# Mutations in a minibinder against a Micromonosporaceae transcriptional regulatory protein

Target, the C-terminal region of a transcriptional regulatory protein from Micromonosporaceae: MTVAIPSQRTAPEVWIDVAARQVIRGGREVPLTRLEFDLLVFLARHPRRVFTRDHLLRSVWGYAIAGPRSVDVHIRRLRGKLVTPVVRTIYGVGYRLEDEAPITVVAD

Starting design, a 78-residue minibinder: GLRDILRILKIYYRIVRRYADNEEFRELLDEFEDMIYDVETDIRYYGRPSRAQEREFRRVFRRLVRRFARLLRRYRAQ

Folding the sequences together gives this model.
């Protein structure tokens, strides 16, 4: 007996063109700042992994002068700009890519 | 269900917002906002959550409310 799992709801697809540093949602460009773009790409390239705020600071902000709250601010900015759910809060731990995020990363 | 959780979250968001000039309360407000976003996402895109996910939302909500109560007592004592 094979039972199909119910289909997920559909949200507008997000395309990330890494070379062009461009994000397209539902056919329209979504302008992101440098850090917003880098944060999104980092998460999208590591699906199913949870990252602490400190880890995100090191990996995305590098050695820039920023505190852990800068991560939270940028996550909120991404959420507002993309509308499509791409990031999930893991309470008490950090953030990860949404499990069923309709996201495609184009490298070239 | 999730709509009841969302309703209560929004009530607390509005209450905590009244203290947003204080940094600790602003921090708490941000956590309520993050949770509202996740619950709205589940309602809009994912259908019924697992019982485990719903328990997690309730657990986090209770933790935020306890933190609010603690901050409020400290704030009023000053």
């Amino acid at each position: 007996m094979t039972v199909a799992i119910p289909s997920q709801r559909t949200a507008p697809e997000v395309w990330i063109d890494v070379a062009a540093r461009q994000v397209i949602r539902g056919g329209r460009e979504v302008p992101l700042t440098r850090l917003e773009f880098d944060l999104l790409v980092f998460l999208a390239r590591h699906p199913r992994r949870v990252f602490t705020r400190d880890h995100l600071l090191r990996s995305v902000w590098g050695y820039a002068i920023a505190g852990p709250r800068s991560v939270d601010v940028h996550i909120r900015r991404l959420r507002g700009k993309l509308v499509t759910p791409v990031v999930r809060t893991i309470y008490g731990v950090g953030y990860r890519l949404e499990d069923e995020a309709p996201i495609t990363v184009v490298a070239d | 269900g999730l709509r009841d959780i969302l309703r209560i979250l929004k009530i607390y968001y509005r209450i905590v917002r009244r203290y947003a000039d204080n940094e600790e309360f602003r921090e708490l407000l941000d956590e309520f906002e993050d949770m509202i976003y996740d619950v709205e996402t589940d309602i809009r895109y994912y259908g019924r959550p697992s019982r485990a996910q719903e328990r997690e939302f309730r657990r986090v909500f209770r933790r935020l409310v306890r933190r609010f109560a603690r901050l409020l007592r400290r704030y009023r004592a000053q």

The site on the target included a basic helical surface bearing Arg69, Arg76 and Arg79, and strands carrying Arg88, Thr89 and Tyr95. Loops contributed Pro85, Tyr91, the acidic pair Glu98 and Asp99, and the segment from Arg9 to Ala11.

All structures and all effects on binding came from computation, not from experiment. Each mutant was made from the current lead, the best design up to that point, and compared with it. The starting design, which first held that role, could not be placed reliably on the target.

## The binder's second and third helices

E27R, in the second helix, was predicted to diminish binding. The mutation replaced a negative charge with a positive one, which may have been unfavorable near an arginine-rich site. Neither design had a dependable binding mode, however, so no contact could explain the result.

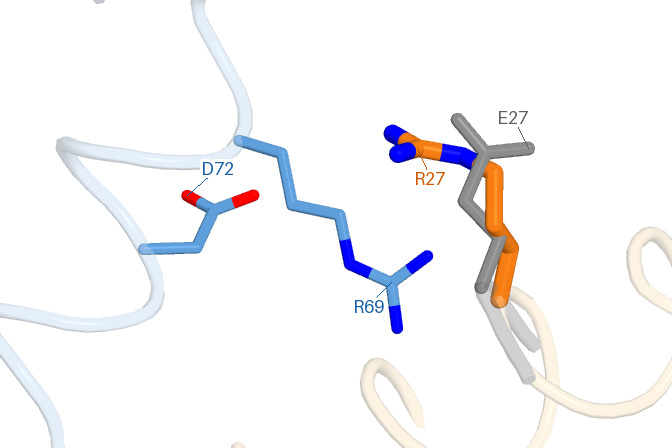
Mutation E27R, with the old side chain in gray, the new one in orange and target residues Arg69 and Asp72 in blue. Here and below, any dashes link polar atoms that lie close in one sampled model; the text follows the consensus of the predictions, so the two can differ.

The D38A mutant was expected to be a weaker binder than the starting design. Trimming this second-helix aspartate to a methyl group left the complex as uncertain as before. Removing the charge at this position was evidently not enough to help.

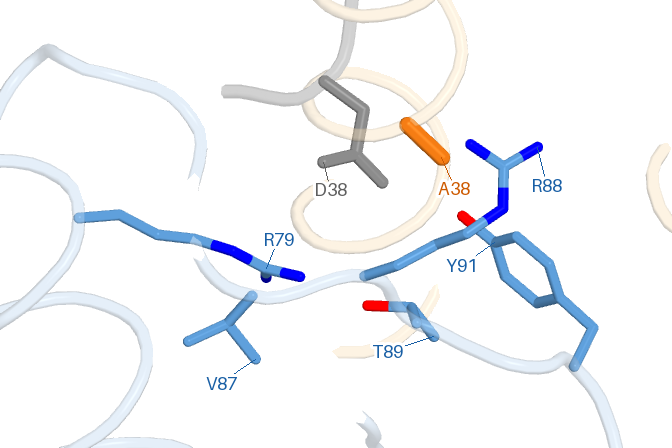
Mutation D38A with target residues Arg79, Arg88, Thr89 and Tyr91.

D34E, one turn earlier in the helix, was predicted to weaken binding. Glutamate kept the negative charge and extended its reach by a methylene group. The binder still had no well-defined position, and the cause of the decline remained unclear.

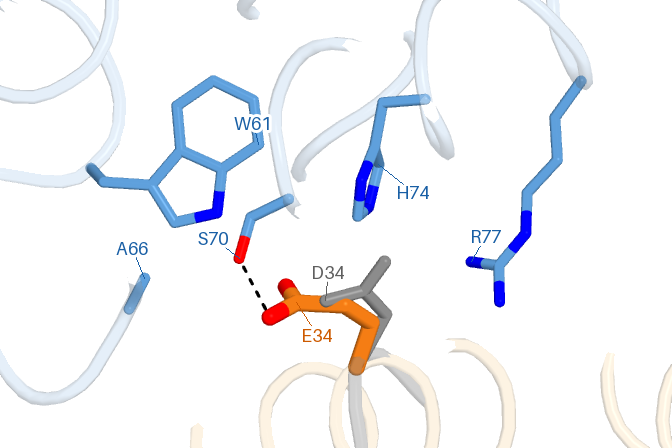
Mutation D34E, with the old binder laid onto the new pose, beside target residues Trp61, His74 and Arg77.

In the third helix, V60I lowered predicted binding. Isoleucine preserved the branched, hydrophobic character of valine while adding bulk, but there was no trustworthy complex from which to interpret the effect. The starting design remained the current lead.

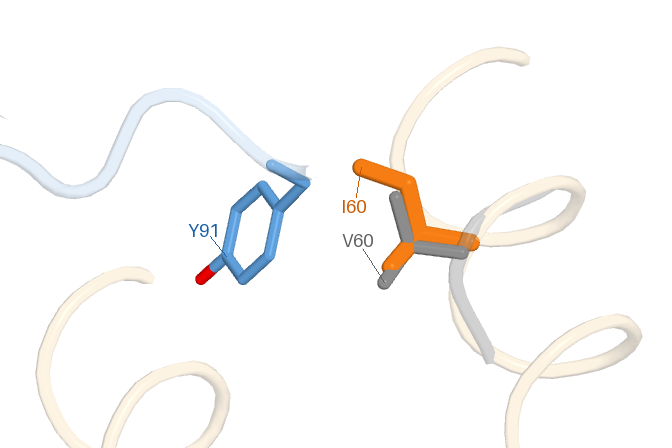
Mutation V60I with target residue Tyr91.

D38N was predicted to boost binding, and this mutant became the current lead. The binder now adopted a defined position, in which Asn38 lay against target Arg88 and Tyr91 and formed hydrogen bonds with Tyr91 and the backbone of Thr89. Asparagine has nearly the shape of aspartate, but it is neutral and can donate hydrogen bonds as well as accept them. That combination probably suited the exposed backbone of the target strand.

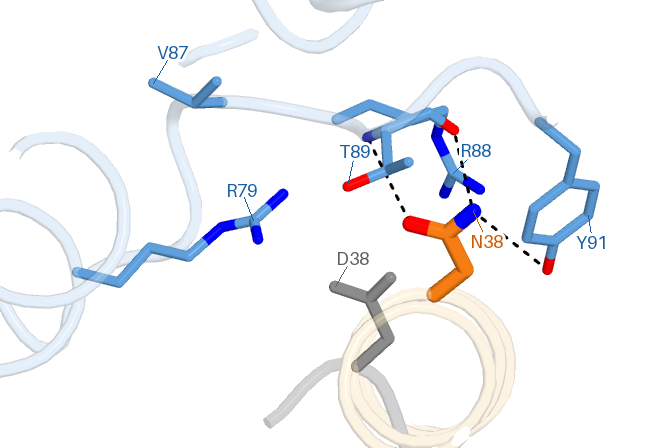
Mutation D38N with target residues Arg79, Arg88, Thr89 and Tyr91.

The third-helix mutant E56W was expected to be a much weaker binder. Glu56 had made no persistent contact with the target, yet with tryptophan in its place the binder could no longer be positioned reliably. Lost contacts did not explain this, although the large indole ring may have been hard to accommodate beside the interface.

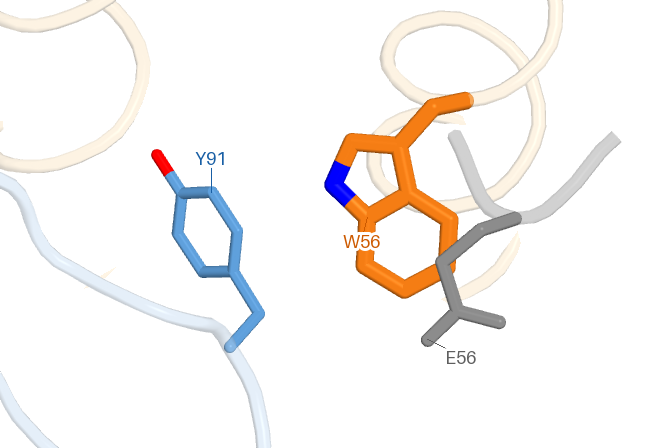
Mutation E56W with target residue Tyr91.

N38L was predicted to diminish binding sharply, and the defined binding mode disappeared. Leucine is close to asparagine in size, but its hydrocarbon side chain could not reproduce the hydrogen bonds to target Tyr91 and the Thr89 backbone. Filling the space at this position therefore seemed insufficient.

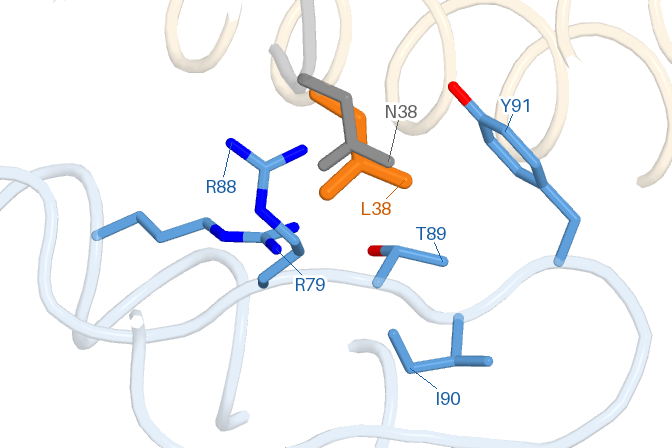
The N38L mutant laid onto the earlier design's pose, with target residues Arg88, Thr89, Ile90 and Tyr91.

## The target's strands and flanking loops

Y46R, in the loop after the binder's second helix, gave a stronger predicted binder and was carried forward. Tyr46 had simply rested against target Glu98. Arg46 kept that contact and added a salt bridge to Glu98 and a hydrogen bond to the backbone of target Asp99, which apparently outweighed its closeness to the positive charge of target Arg88. Elsewhere, binder Phe57 came into contact with target Tyr91.

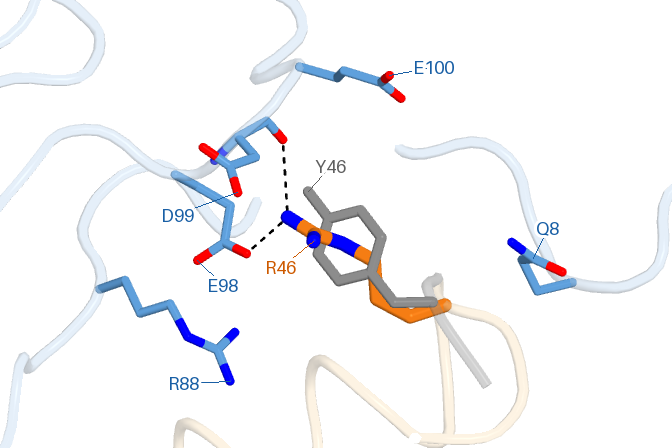
Mutation Y46R with target residues Arg88, Glu98, Asp99 and Glu100.

D34N was predicted to boost binding and joined the current lead. Asp34 had formed salt bridges with target Arg76 and Arg79 and touched Thr89. Asn34 instead formed hydrogen bonds with target Arg79, Thr89 and Tyr95 and fitted against the latter two. Even beside arginines, a neutral amide that engaged the neighboring polar residues appeared to be worth more than charge pairing.

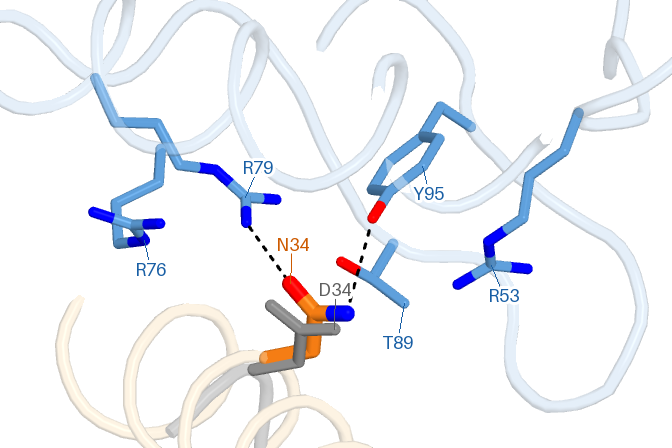
Mutation D34N with target residues Arg76, Arg79, Thr89 and Tyr95.

With N38Q, predicted binding fell steeply. Asn38 had sat against target Arg88, Thr89 and Tyr91, whereas the mutant yielded no dependable complex. Glutamine offered the same amide on a longer side chain, so the result suggested that the hydrogen bonds here depended on exact reach.

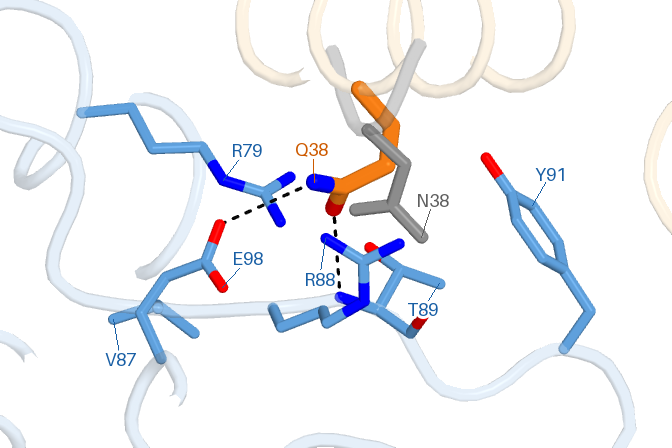
Mutation N38Q with target residues Arg88, Thr89, Tyr91 and Glu98.

R44E, near the end of the second helix, left predicted binding essentially unchanged. Arg44 had been close to the like charge of target Arg9, and Glu44 both contacted that residue and formed a salt bridge with it. A close approach between binder Asp42 and target Glu98 also disappeared. These seemingly favorable changes brought no net benefit, perhaps because charge pairs on a terminal loop are readily screened by water, and Arg44 was retained.

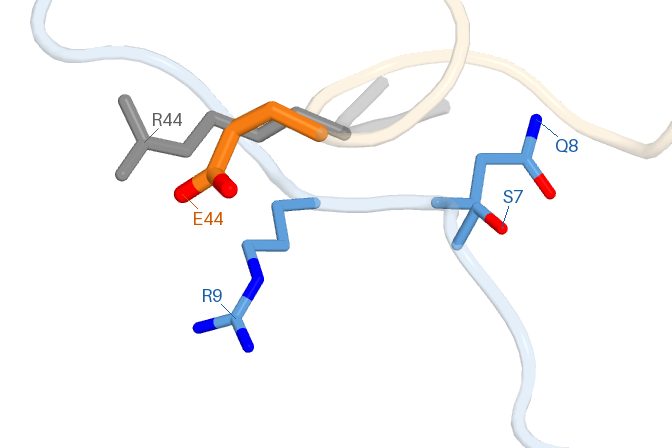
Mutation R44E with target residues Ser7, Gln8 and Arg9.

## The surface around target Tyr91, Arg79 and Arg88

The F57H mutant was expected to be a stronger binder and became the current lead. Phe57, in the third helix, had leaned against target Tyr91, and His57 preserved this contact while adding a hydrogen bond to the same residue. Binder Glu56 also came to lie against Tyr91. The imidazole probably suited the tyrosine because it combined a flat ring with polar nitrogens.

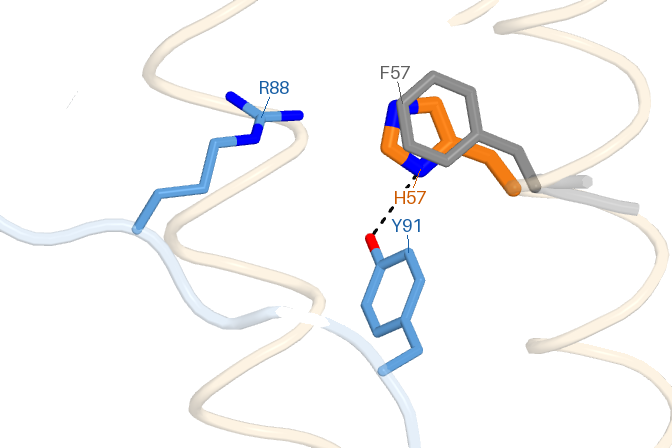
Mutation F57H with target residues Arg88 and Tyr91.

Y37Q, in the second helix, improved predicted binding and was kept. Tyr37 had contacted target Arg79 and Pro85, whereas Gln37 contacted only Arg79, and a salt bridge between binder Glu33 and target Arg76 was lost. The contacts thus did not account for the gain. A smaller, more flexible polar side chain may simply have fitted more easily beside Arg79.

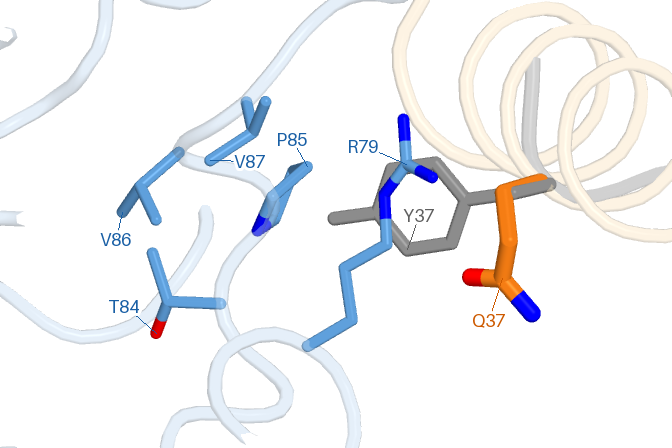
Mutation Y37Q with target residues Arg79, Thr84, Pro85 and Val87.

The reversion N38D was predicted to diminish binding greatly. Asn38 had maintained its hydrogen bonds to target Tyr91 and the Thr89 backbone, but with aspartate the binder lost its defined position despite the other mutations acquired since. The similar shapes of the two residues pointed to a need for neutrality, a hydrogen-bond donor, or both.

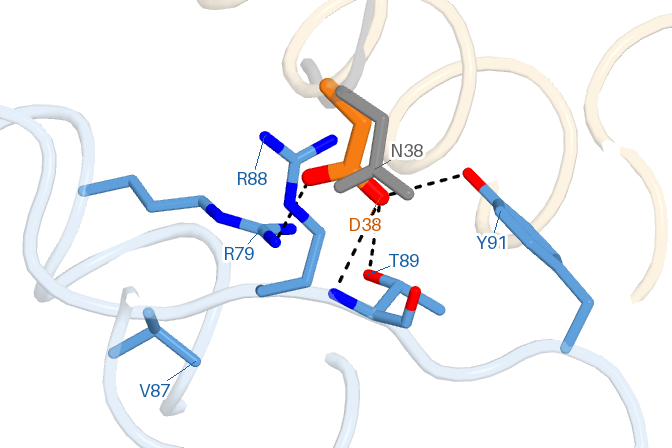
Mutation N38D with target residues Arg79, Arg88, Thr89 and Tyr91.

M35D, in the second helix, was expected to produce a far weaker binder. Met35 had lain against target Tyr91, and no reliable complex was obtained once it was replaced. A short carboxylate probably could not cover the aromatic ring as methionine had, and would have been costly to shield from water.

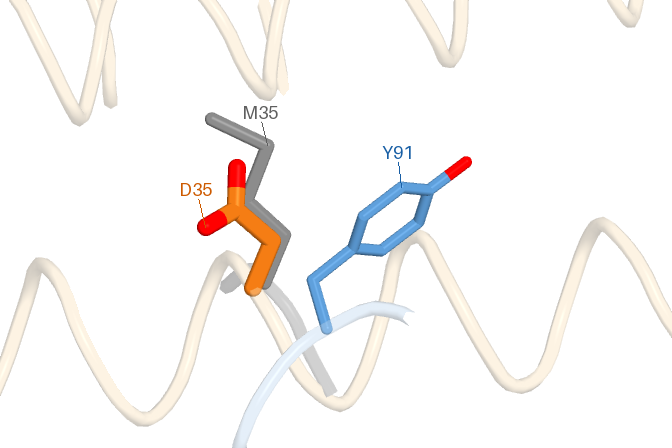
Mutation M35D with target residue Tyr91.

Restoring aspartate with N34D reduced predicted binding. Asp34 formed a salt bridge with target Arg79, still touched Thr89 and kept a hydrogen bond to Tyr95, but it lost the hydrogen bond to Thr89 and the close packing against Tyr95. Binder Glu33 regained its salt bridge to target Arg76, and binder Arg46 settled against target Asp99. These gains apparently did not make up for the fit of the amide, and Asn34 stayed.

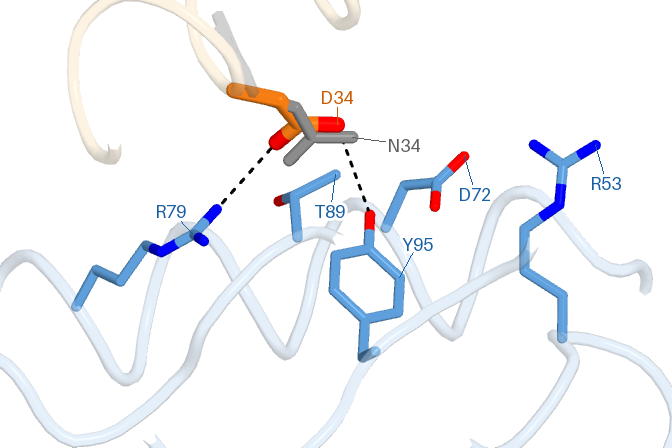
Mutation N34D with target residues Asp72, Arg79, Thr89 and Tyr95.

D42E, in the second helix, was predicted to diminish binding substantially. Both Asp42 and Glu42 formed a salt bridge with target Arg88, so the contacts left the loss unexplained. The longer side chain may have reached the arginine only in a less favorable conformation.

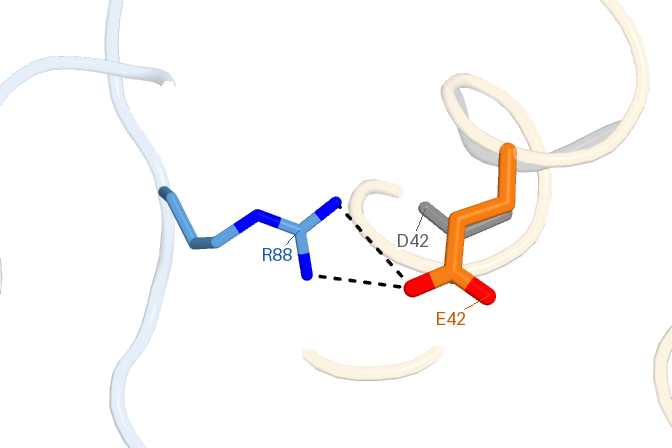
Mutation D42E with target residue Arg88.

The H57M mutant was expected to be a much weaker binder. His57 had both packed against target Tyr91 and formed a hydrogen bond with it, whereas Met57 made no lasting contact with the target. Binder Glu56 lost its contact with Tyr91 as well. Since phenylalanine had also reached the tyrosine, a ring seemed important here, with a polar ring preferred.

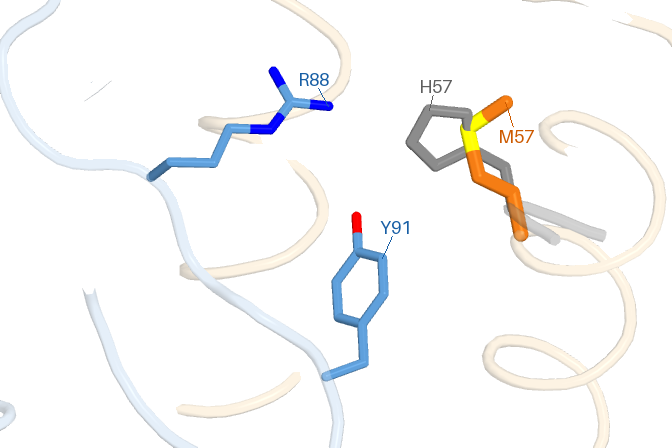
Mutation H57M with target residues Arg88 and Tyr91.

## The complete interface

The best design overall carried D34N+Y37Q+D38N+Y46R+F57H. It was expected to be a far stronger binder than the starting design, and its interface was modelled with confidence.

Final design: GLRDILRILKIYYRIVRRYADNEEFRELLDEFENMIQNVETDIRYRGRPSRAQEREHRRVFRRLVRRFARLLRRYRAQ

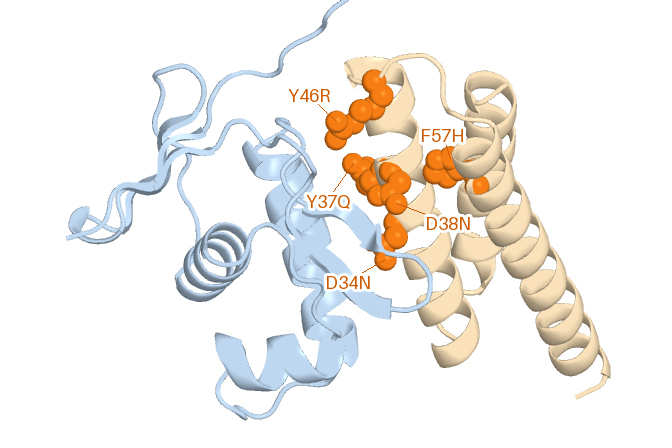
The whole final complex, with the target in pale blue, the binder in pale orange and the side chains that differ from the start as orange spheres.

The predictions favored an interface centered on short, neutral amides on successive turns of the binder's second helix. Asn38 engaged target Tyr91 and the Thr89 backbone, and alanine, leucine, glutamine and aspartate all failed to give a defined complex there. Asn34 linked target Arg79, Thr89 and Tyr95 and was preferred to aspartate in both comparisons. Beside them, glutamine was favored over tyrosine at position 37.

Target Tyr91 was best served by hydrophobic packing together with a ring capable of hydrogen bonding. Binder Met35 and His57 supplied these, with further contact from Glu56 and Val60. Charge pairs flanked this center: binder Asp42 met target Arg88, and binder Arg46 met target Glu98. Binder Asp30 also paired with target Arg69 and Arg76, while binder Thr41 and Tyr45 lay against the loops around target Pro85, although these three binder positions were not tested.

The predictions argued against treating this arginine-rich site as a general invitation for acidic residues, since aspartate was disfavored at binder positions 34, 35 and 38 and a new salt bridge at 44 brought no gain. They also disfavored lengthening the side chains at 38 and 42, placing tryptophan at 56, and exchanging the ring at 57 for a flexible methionine.